Antibody Fv variants against a DZANK-type domain-containing protein

The target is a DZANK-type domain-containing protein from Acidimicrobiales: MSNSAGSTDSTGSTGSALHCTSCGRPSSECAGCGRELDPPRFCATCGTRLAVRVSPAGYIGRCKHHGEVARS

The starting Fv, with heavy and light chains each numbered sequentially: VH: EVQLVQSGAEVKKPGESLKISCKGSGYTFTDFDIGWVRQMPGKGLEWMGYINPLNSKTRYSEKFKVQVTISADKSISTAYLQWSSLKASDTAMYYCARENNRNVLGYFLDVWGQGTLVTVSS VL: DIVMTQTPLSLSVTPGQPASISCRSSQSLLYSFGVNLLHWYLQKPGQSPQLLIYEASNRFSGVPDRFSGSGSGTDFTLKISRVEAEDVGVYYCMQDYNIPDTFGQGTKVEIK

The predicted pose of the binder on its target:
Amino acid sequence: MSNSAGSTDSTGSTGSALHCTSCGRPSSECAGCGRELDPPRFCATCGTRLAVRVSPAGYIGRCKHHGEVARS
Amino acid sequence: EVQLVQSGAEVKKPGESLKISCKGSGYTFTDFDIGWVRQMPGKGLEWMGYINPLNSKTRYSEKFKVQVTISADKSISTAYLQWSSLKASDTAMYYCARENNRNVLGYFLDVWGQGTLVTVSS
Amino acid sequence: DIVMTQTPLSLSVTPGQPASISCRSSQSLLYSFGVNLLHWYLQKPGQSPQLLIYEASNRFSGVPDRFSGSGSGTDFTLKISRVEAEDVGVYYCMQDYNIPDTFGQGTKVEIK
């Protein structure tokens, strides 16, 4: 589980993830609180709670401000 | 049973402060956002904004952004709508409502409080 | 802001007859997977609003099957197949496609 702030990431995107996708708090205030494979619950850009539709095939997450922001 | 119970009616004068409450029960309060809706006397519904009770993130309609403050205390499952200085034009019914986002793509208001009538008059 | 326009604004219906309410949005509410971000509420006299239809066509839990929603894009309809006395009140459409969420002006349904 990637729960360290800032310096290592799988895509170089940790610096662009301003909010924790599991609790919605600023990344600097969250020590990593979600499981790696769980659907995100919050928008990485703005911390808004996602609307998430789940099926056996996967999920899609909508941010009210940013549109589709997560897909399995 | 999922419920939102609001504080009672208020009669205030212009310039006074006010904080009204919305207490959730029958569900995990921090799992859903709480929206606020205004209904002026004889008029329709106006969405004012919402709060995420888990992290206190808020978003306001621009019309209301400087008029009110939305807050929450998750330890008592309560959201608040607050004015620092009431105006006669704030006279309205105020509803809180829960925004559902589970297994849907829309953010719609599935549970409503009973409303709090605020009357502001000289 | 997305403007939501309801017609008619007032509707007087004989009990047992159908009623139809139109809602038009100033822009498309069609989102991914054919989902329209348009919802219908009823406010009965002296009561809080209550959810009837979500995402254009899905009845909320406990809503009688005489209520149905249809439409896509910018044009939406709420139908009541047989109006009953308990159906009186003001009906609102609402969109959550863009912030701020916006409601239509309401359609008052009365029994004549």

All structures and effects described here are predictions from a structural model, plausible but not verified by measurement.

In terms of predicted binding, heavy Asn55Thr leaves the binder on par with the running best, here the starting design. In CDR-H2, the asparagine hydrogen-bonds to the backbone of target Cys23 and Gly24, whereas threonine only grazes that loop. Heavy Leu54 also loses contact with target Phe42, while light Glu55 gains a salt bridge to target Arg53, which may offset the losses. Asn55 stays.

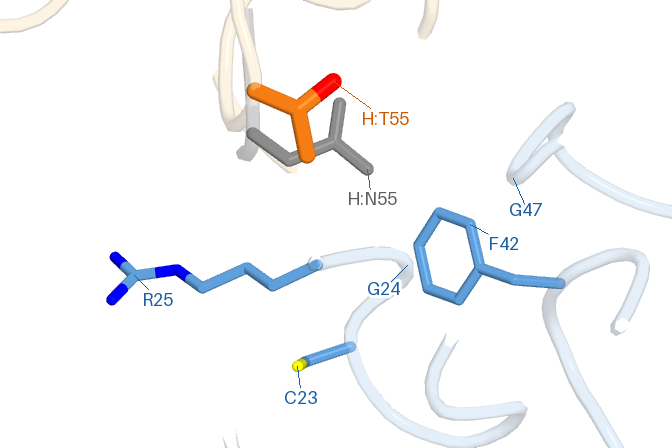
Heavy Asn55Thr, with the old side chain in gray, the new one in orange, and target residues including Cys23, Gly24 and Arg25 in blue. Throughout, dashed lines are the polar contacts of just the one model drawn; some don't hold up in repeat predictions, and the text doesn't count them.

Pairing heavy Leu54Tyr with heavy Tyr107Phe seems to do nothing for modelled binding. Tyrosine at CDR-H2 position 54 rests on target Cys23 and Phe42, as leucine does. In CDR-H3, phenylalanine keeps the packing of Tyr107 but, lacking the hydroxyl, gives up hydrogen bonds to the backbone of target Arg49, Ala51, Arg62 and Lys64. The ring may matter more than the hydroxyl, though the pair could hide opposing effects. Neither replacement is kept.

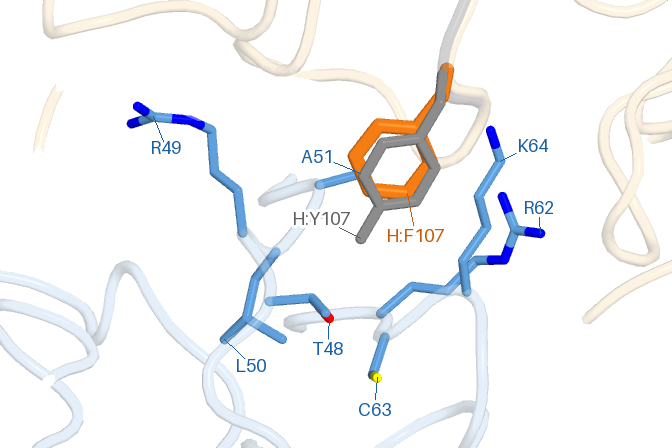
Heavy Tyr107Phe among target residues including Arg49, Leu50, Ala51, Arg62 and Lys64.

Under the heavy Thr30Ile variant, interaction with the target is expected to be unaffected. This CDR-H1 residue hydrogen-bonds to target Arg49 through its backbone, which isoleucine supplies just as threonine does. The running best is unchanged.

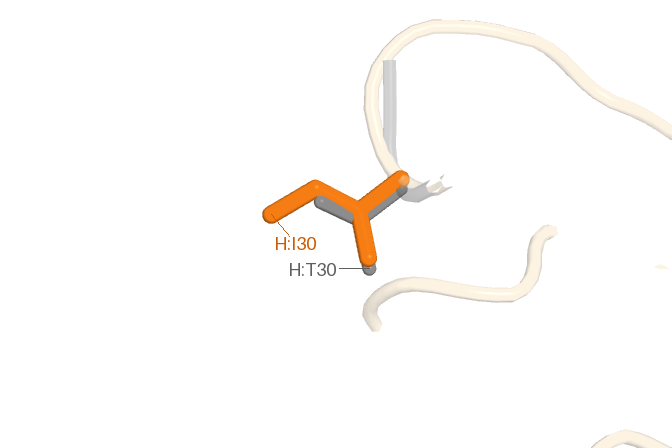
Heavy Thr30Ile, with no target residue near enough to be drawn.

For light Tyr31Phe, the computed verdict is stabilizing for binding. The CDR-L1 tyrosine lies against target Arg62 and hydrogen-bonds to the backbone of target Glu68. Phenylalanine loses that bond but packs more broadly, over target Arg62, Gly67 and Glu68. Light Ser32 gains a hydrogen bond to target Glu68, and heavy Leu105 now reaches target Ile60. Removing the hydroxyl may let the ring and its neighbours settle more snugly. This variant becomes the running best.

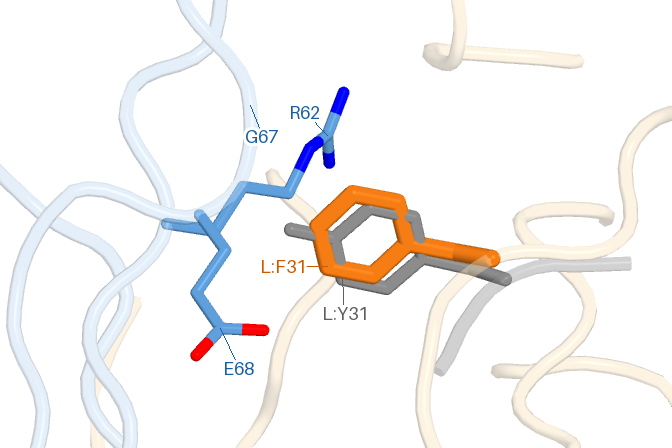
Light Tyr31Phe beside target Arg62, Gly67 and Glu68.

In terms of predicted binding, heavy Gly106Arg with light Asp101Glu makes the binder far inferior to the running best. Beforehand, the CDR-H3 glycine just brushes target Ala51 and Arg62, and the CDR-L3 aspartate forms a salt bridge with target Lys64. The variant cannot be placed reliably on the target, so there are no new contacts to read. Arginine may be too large and too positive near target Arg62, or the longer glutamate may misplace its charge, but the effects cannot be separated. Both are dropped.

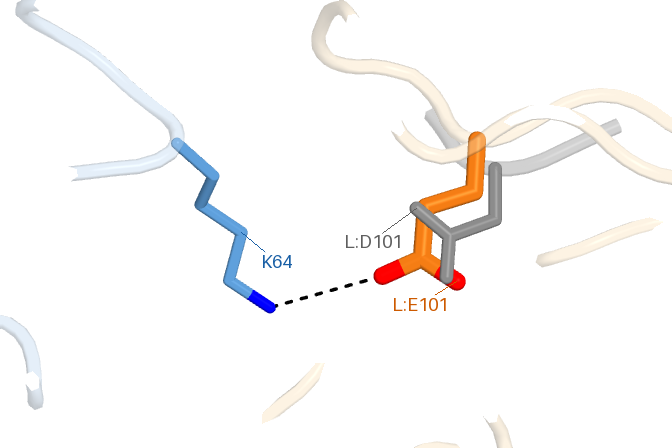
Light Asp101Glu with target Lys64.

The heavy Asn52Phe replacement seems to hurt modelled binding. This CDR-H2 asparagine hydrogen-bonds to target Arg49, while phenylalanine can only lean on that arginine and on target Phe42. Hydrogen bonds from the backbone of heavy Thr30 to target Arg49, and of heavy Asn101 to target Val52, also disappear. A bulky ring is apparently a poor substitute for a polar partner here, and it is not kept.

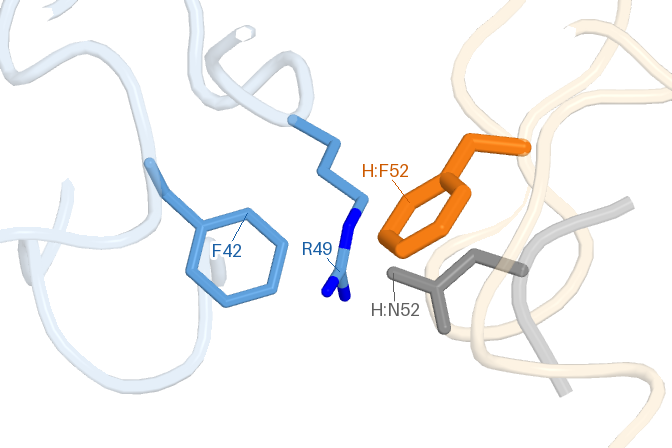
Heavy Asn52Phe next to target Phe42 and Arg49.

Under the heavy Asp33Ser variant, interaction with the target is predicted to be strongly disfavoured. The CDR-H1 aspartate sits against target Arg49 in a salt bridge, and the short, neutral serine finds no lasting contact. Heavy Asn52 also loses its hydrogen bond to that arginine, and heavy Lys57 its packing on target Gly47. The carboxylate probably both pairs with the arginine and positions it for other partners. Asp33 stays.

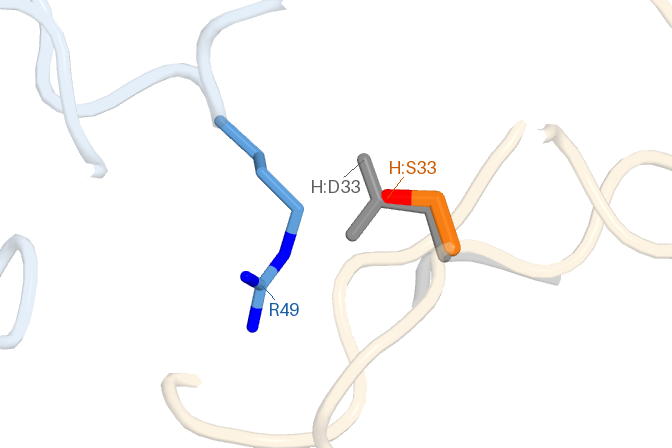
Heavy Asp33Ser with target Arg49.

The computed verdict on heavy Asn52Asp is that it stabilizes binding. The hydrogen bond to target Arg49 becomes a salt bridge, although heavy Asp33 loses its packing against the same residue. Aspartate is nearly the shape of asparagine, so it likely adds a complementary charge without crowding the site. It joins light Phe31 in the running best.

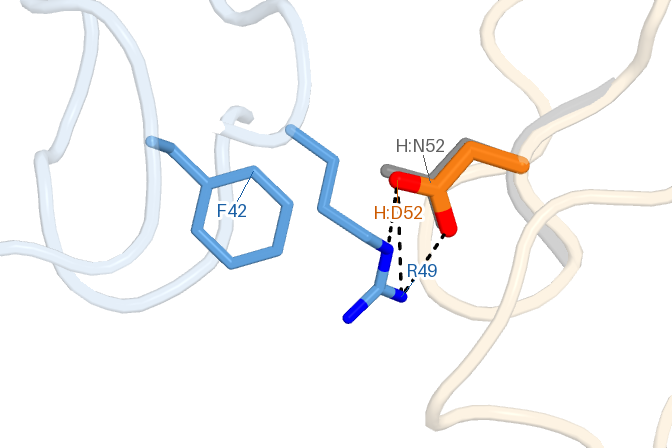
Heavy Asn52Asp next to target Phe42 and Arg49.

For binding the target, heavy Phe32Tyr is predicted to leave the binder level with the running best. Either ring at this CDR-H1 position makes only glancing contact with target Arg49, and the added hydroxyl finds no partner on the target. Phe32 is retained.

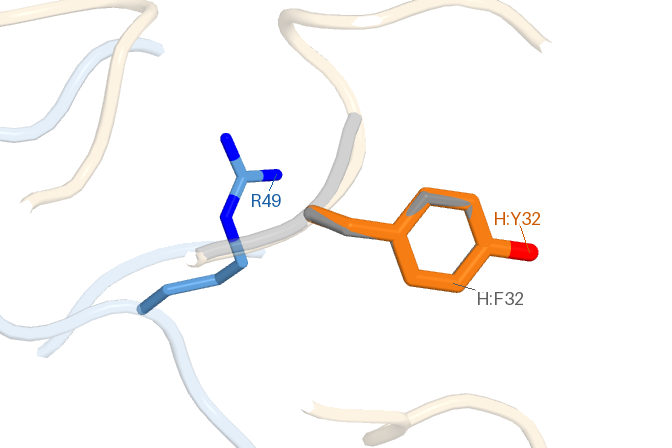
Heavy Phe32Tyr near target Arg49.

Combining heavy Val104Thr with heavy Tyr107Phe seems to make no difference to modelled binding. Position 104 in CDR-H3 bonds backbone to backbone with target Val52, with either side chain. Phe107 again loses the hydroxyl's hydrogen bonds, and its packing gains target Arg49 while leaving target Arg62. Heavy Asn101 picks up a hydrogen bond to the backbone of target Leu50, possibly compensating. Neither replacement is carried forward.

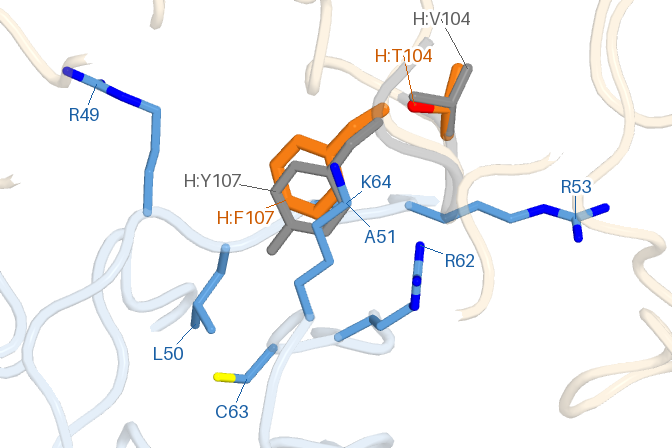
Heavy Tyr107Phe and Val104Thr with target residues including Arg49, Ala51, Arg53, Arg62 and Lys64.

With light Phe33His and light Leu37Phe, both in CDR-L1, interaction with the target is expected to be unaffected. Histidine keeps the contact with target Ile60 and adds hydrogen bonds to target Glu68 and Arg71. Phenylalanine at 37 lies on target Arg62 as leucine does. The new bonds may merely repay the cost of taking polar groups out of water. The running best stands.

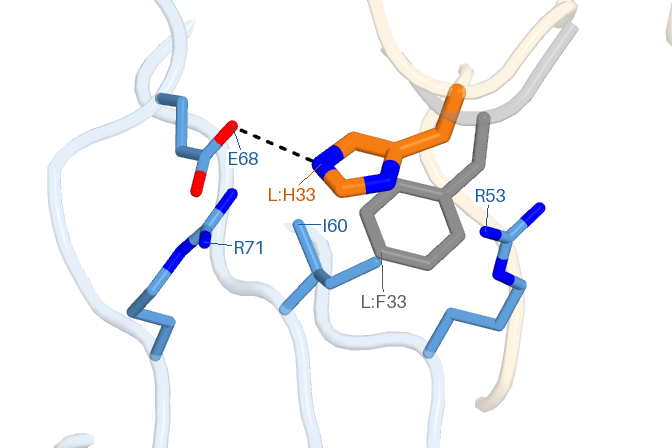
Light Phe33His with target Arg53, Ile60, Glu68 and Arg71.

For light Phe31Asp, the computed verdict is strongly destabilizing for binding. The ring covers target Arg62, Gly67 and Glu68, whereas aspartate hardly reaches even the arginine. Hydrogen bonds from light Ser32 to target Glu68 and from heavy Asn103 to target Val54 are lost. Light Phe33 gains contact with target Glu68 and light Glu55 a salt bridge to target Arg53, evidently too little in return. The site seems to need a ring's broad surface, and an acid may also be repelled by target Glu68. Phe31 stays.

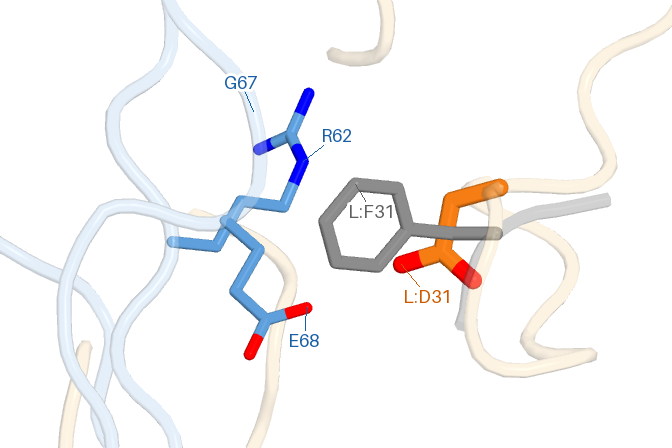
Light Phe31Asp beside target Arg62, Gly67 and Glu68.

In terms of predicted binding, heavy Thr30Gln is on par with the running best. Like isoleucine, glutamine preserves the backbone hydrogen bond to target Arg49. Heavy Asn101 stops packing against that arginine at no apparent cost. The replacement is not kept.

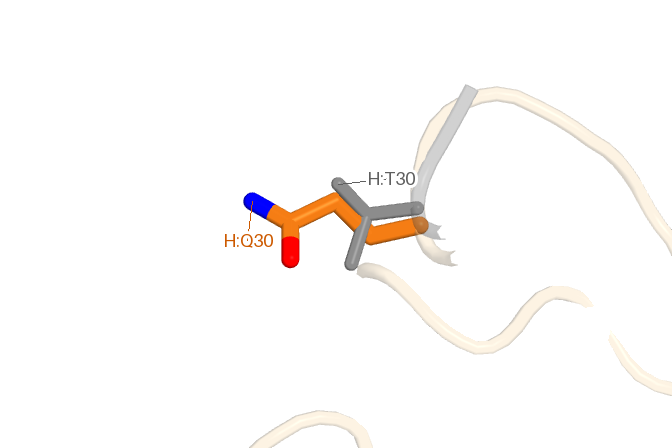
Heavy Thr30Gln, with no target residue close enough to appear.

Heavy Lys57Asn together with heavy Asn103Asp seems to leave modelled binding unchanged. In CDR-H2, position 57 trades packing on target Gly47 for a hydrogen bond to its backbone. In CDR-H3, aspartate reproduces the asparagine's bonds to the backbone of target Val52 and Val54, consistent with their similar shapes. Neither is adopted.

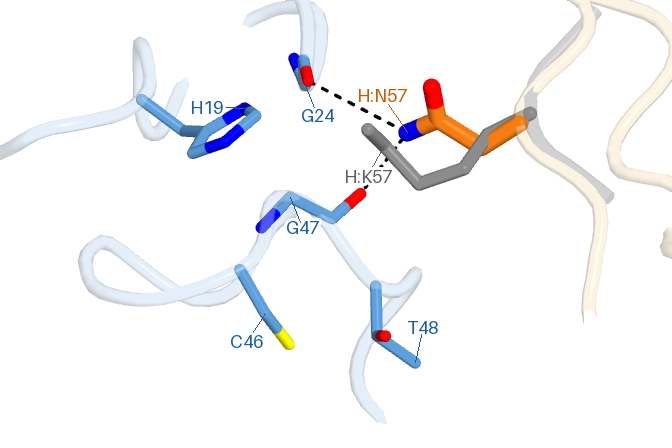
Heavy Lys57Asn with target residues including Cys46, Gly47 and Thr48.

Under the variant combining heavy Asn101Ser and light Phe33Val, interaction with the target is predicted to be favoured. In CDR-H3, serine keeps the contact with target Ala51 and the backbone bond to target Val52, but no longer lies against target Arg49. Valine touches target Ile60 as phenylalanine does, and neighbouring light Ser32 gains a hydrogen bond to target Arg71. Smaller side chains may ease the fit, but the contacts explain little, and neither replacement can be credited alone. Both enter the running best.

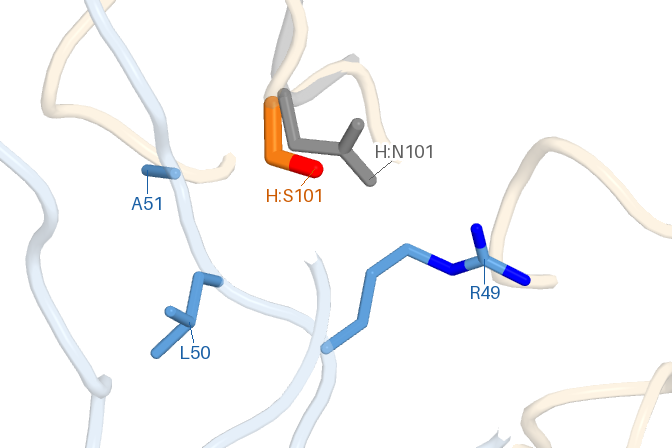
Heavy Asn101Ser with target Arg49, Leu50 and Ala51.

The computed verdict on heavy Asp52Trp is that it greatly destabilizes binding. The salt bridge to target Arg49 gives way to packing on that arginine and target Phe42. Heavy Leu54 loses target Phe42 and heavy Asn55 its bond to target Cys23, although heavy Tyr50 gains a hydrogen bond to target His65. As with phenylalanine, bulk appears to disturb the neighbours, and here a charge pair is lost too. Asp52 stays.

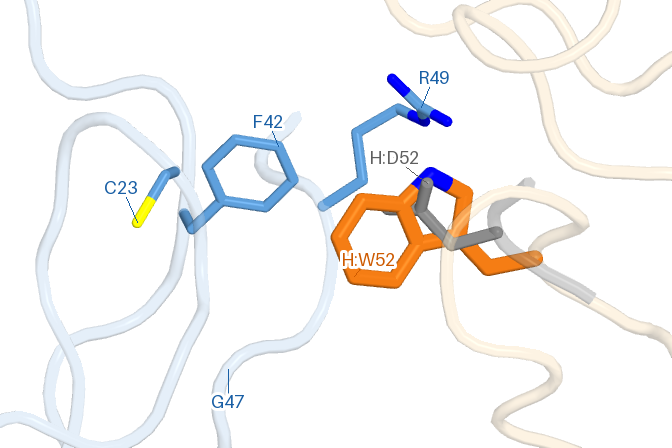
Heavy Asp52Trp with target Cys23, Phe42, Gly47 and Arg49.

For binding the target, heavy Val104Phe is predicted to match the running best. The backbone bond to target Val52 survives, as it does with threonine. Heavy Asp33 regains packing on target Arg49, while heavy Arg102 comes near the like charges of target Arg41 and Arg49, effects that may cancel. Val104 is retained.

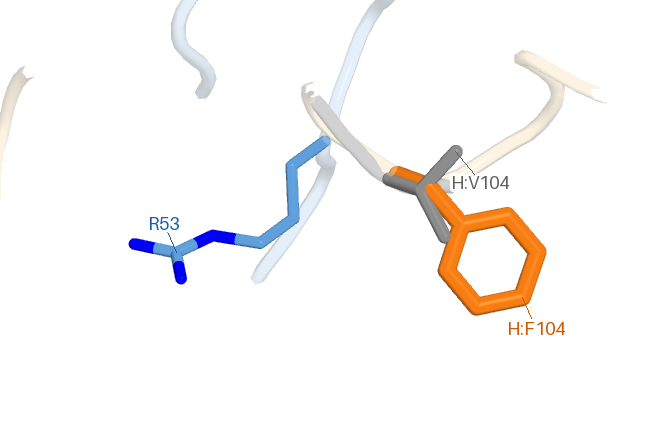
Heavy Val104Phe near target Arg53.

The light Leu37Glu replacement seems to do nothing for modelled binding. Glutamate keeps leucine's packing on target Arg62 and adds a salt bridge. That arginine already pairs with light Asp96, so another acid may gain no more than it costs to strip of water. Leu37 stays.

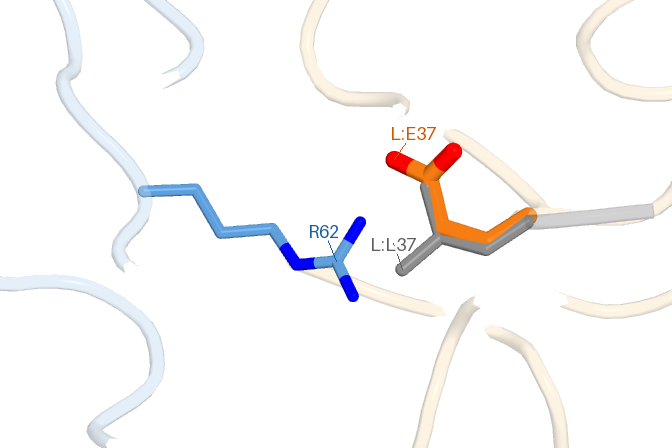
Light Leu37Glu with target Arg62.

The best design overall carries heavy Asn52Asp, heavy Asn101Ser, light Tyr31Phe and light Phe33Val. It is predicted to bind far better than the start, with moderate confidence in the modelled interface.

Its sequence: VH: EVQLVQSGAEVKKPGESLKISCKGSGYTFTDFDIGWVRQMPGKGLEWMGYIDPLNSKTRYSEKFKVQVTISADKSISTAYLQWSSLKASDTAMYYCARENSRNVLGYFLDVWGQGTLVTVSS VL: DIVMTQTPLSLSVTPGQPASISCRSSQSLLFSVGVNLLHWYLQKPGQSPQLLIYEASNRFSGVPDRFSGSGSGTDFTLKISRVEAEDVGVYYCMQDYNIPDTFGQGTKVEIK

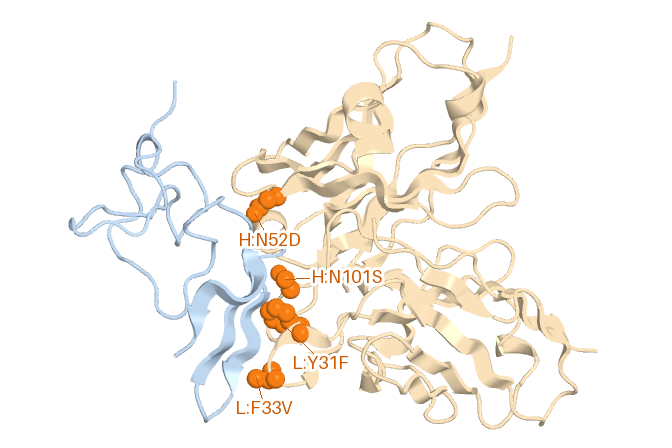
The whole final complex, with the target in pale blue, the binder in pale orange and the side chains that differ from the start as orange spheres.

The predictions favour a binder that meets this target's basic residues with short acidic side chains. The clearest case is target Arg49, paired with aspartates at heavy 33 and 52. Light Asp96 likewise pairs with target Arg62, and heavy Glu99 and light Asp101 with target Lys64, though no variant isolates their contributions. Aromatic rings supply the packing: phenylalanine is preferred at light 31, and tyrosine or phenylalanine appears to serve at heavy 107.

Heavy 101, 103 and 104 hold the target strand at Val52 through their backbones. Heavy 104 tolerates varied side chains, as does heavy 30, another backbone contact, while serine at heavy 101 and valine at light 33 are favoured as a pair. Added polar contacts at light 33 and 37 bring no evident gain. The predictions argue against bulky rings at heavy 52, removing the acid at heavy 33, swapping the ring at light 31 for an acid, and combining arginine at heavy 106 with glutamate at light 101.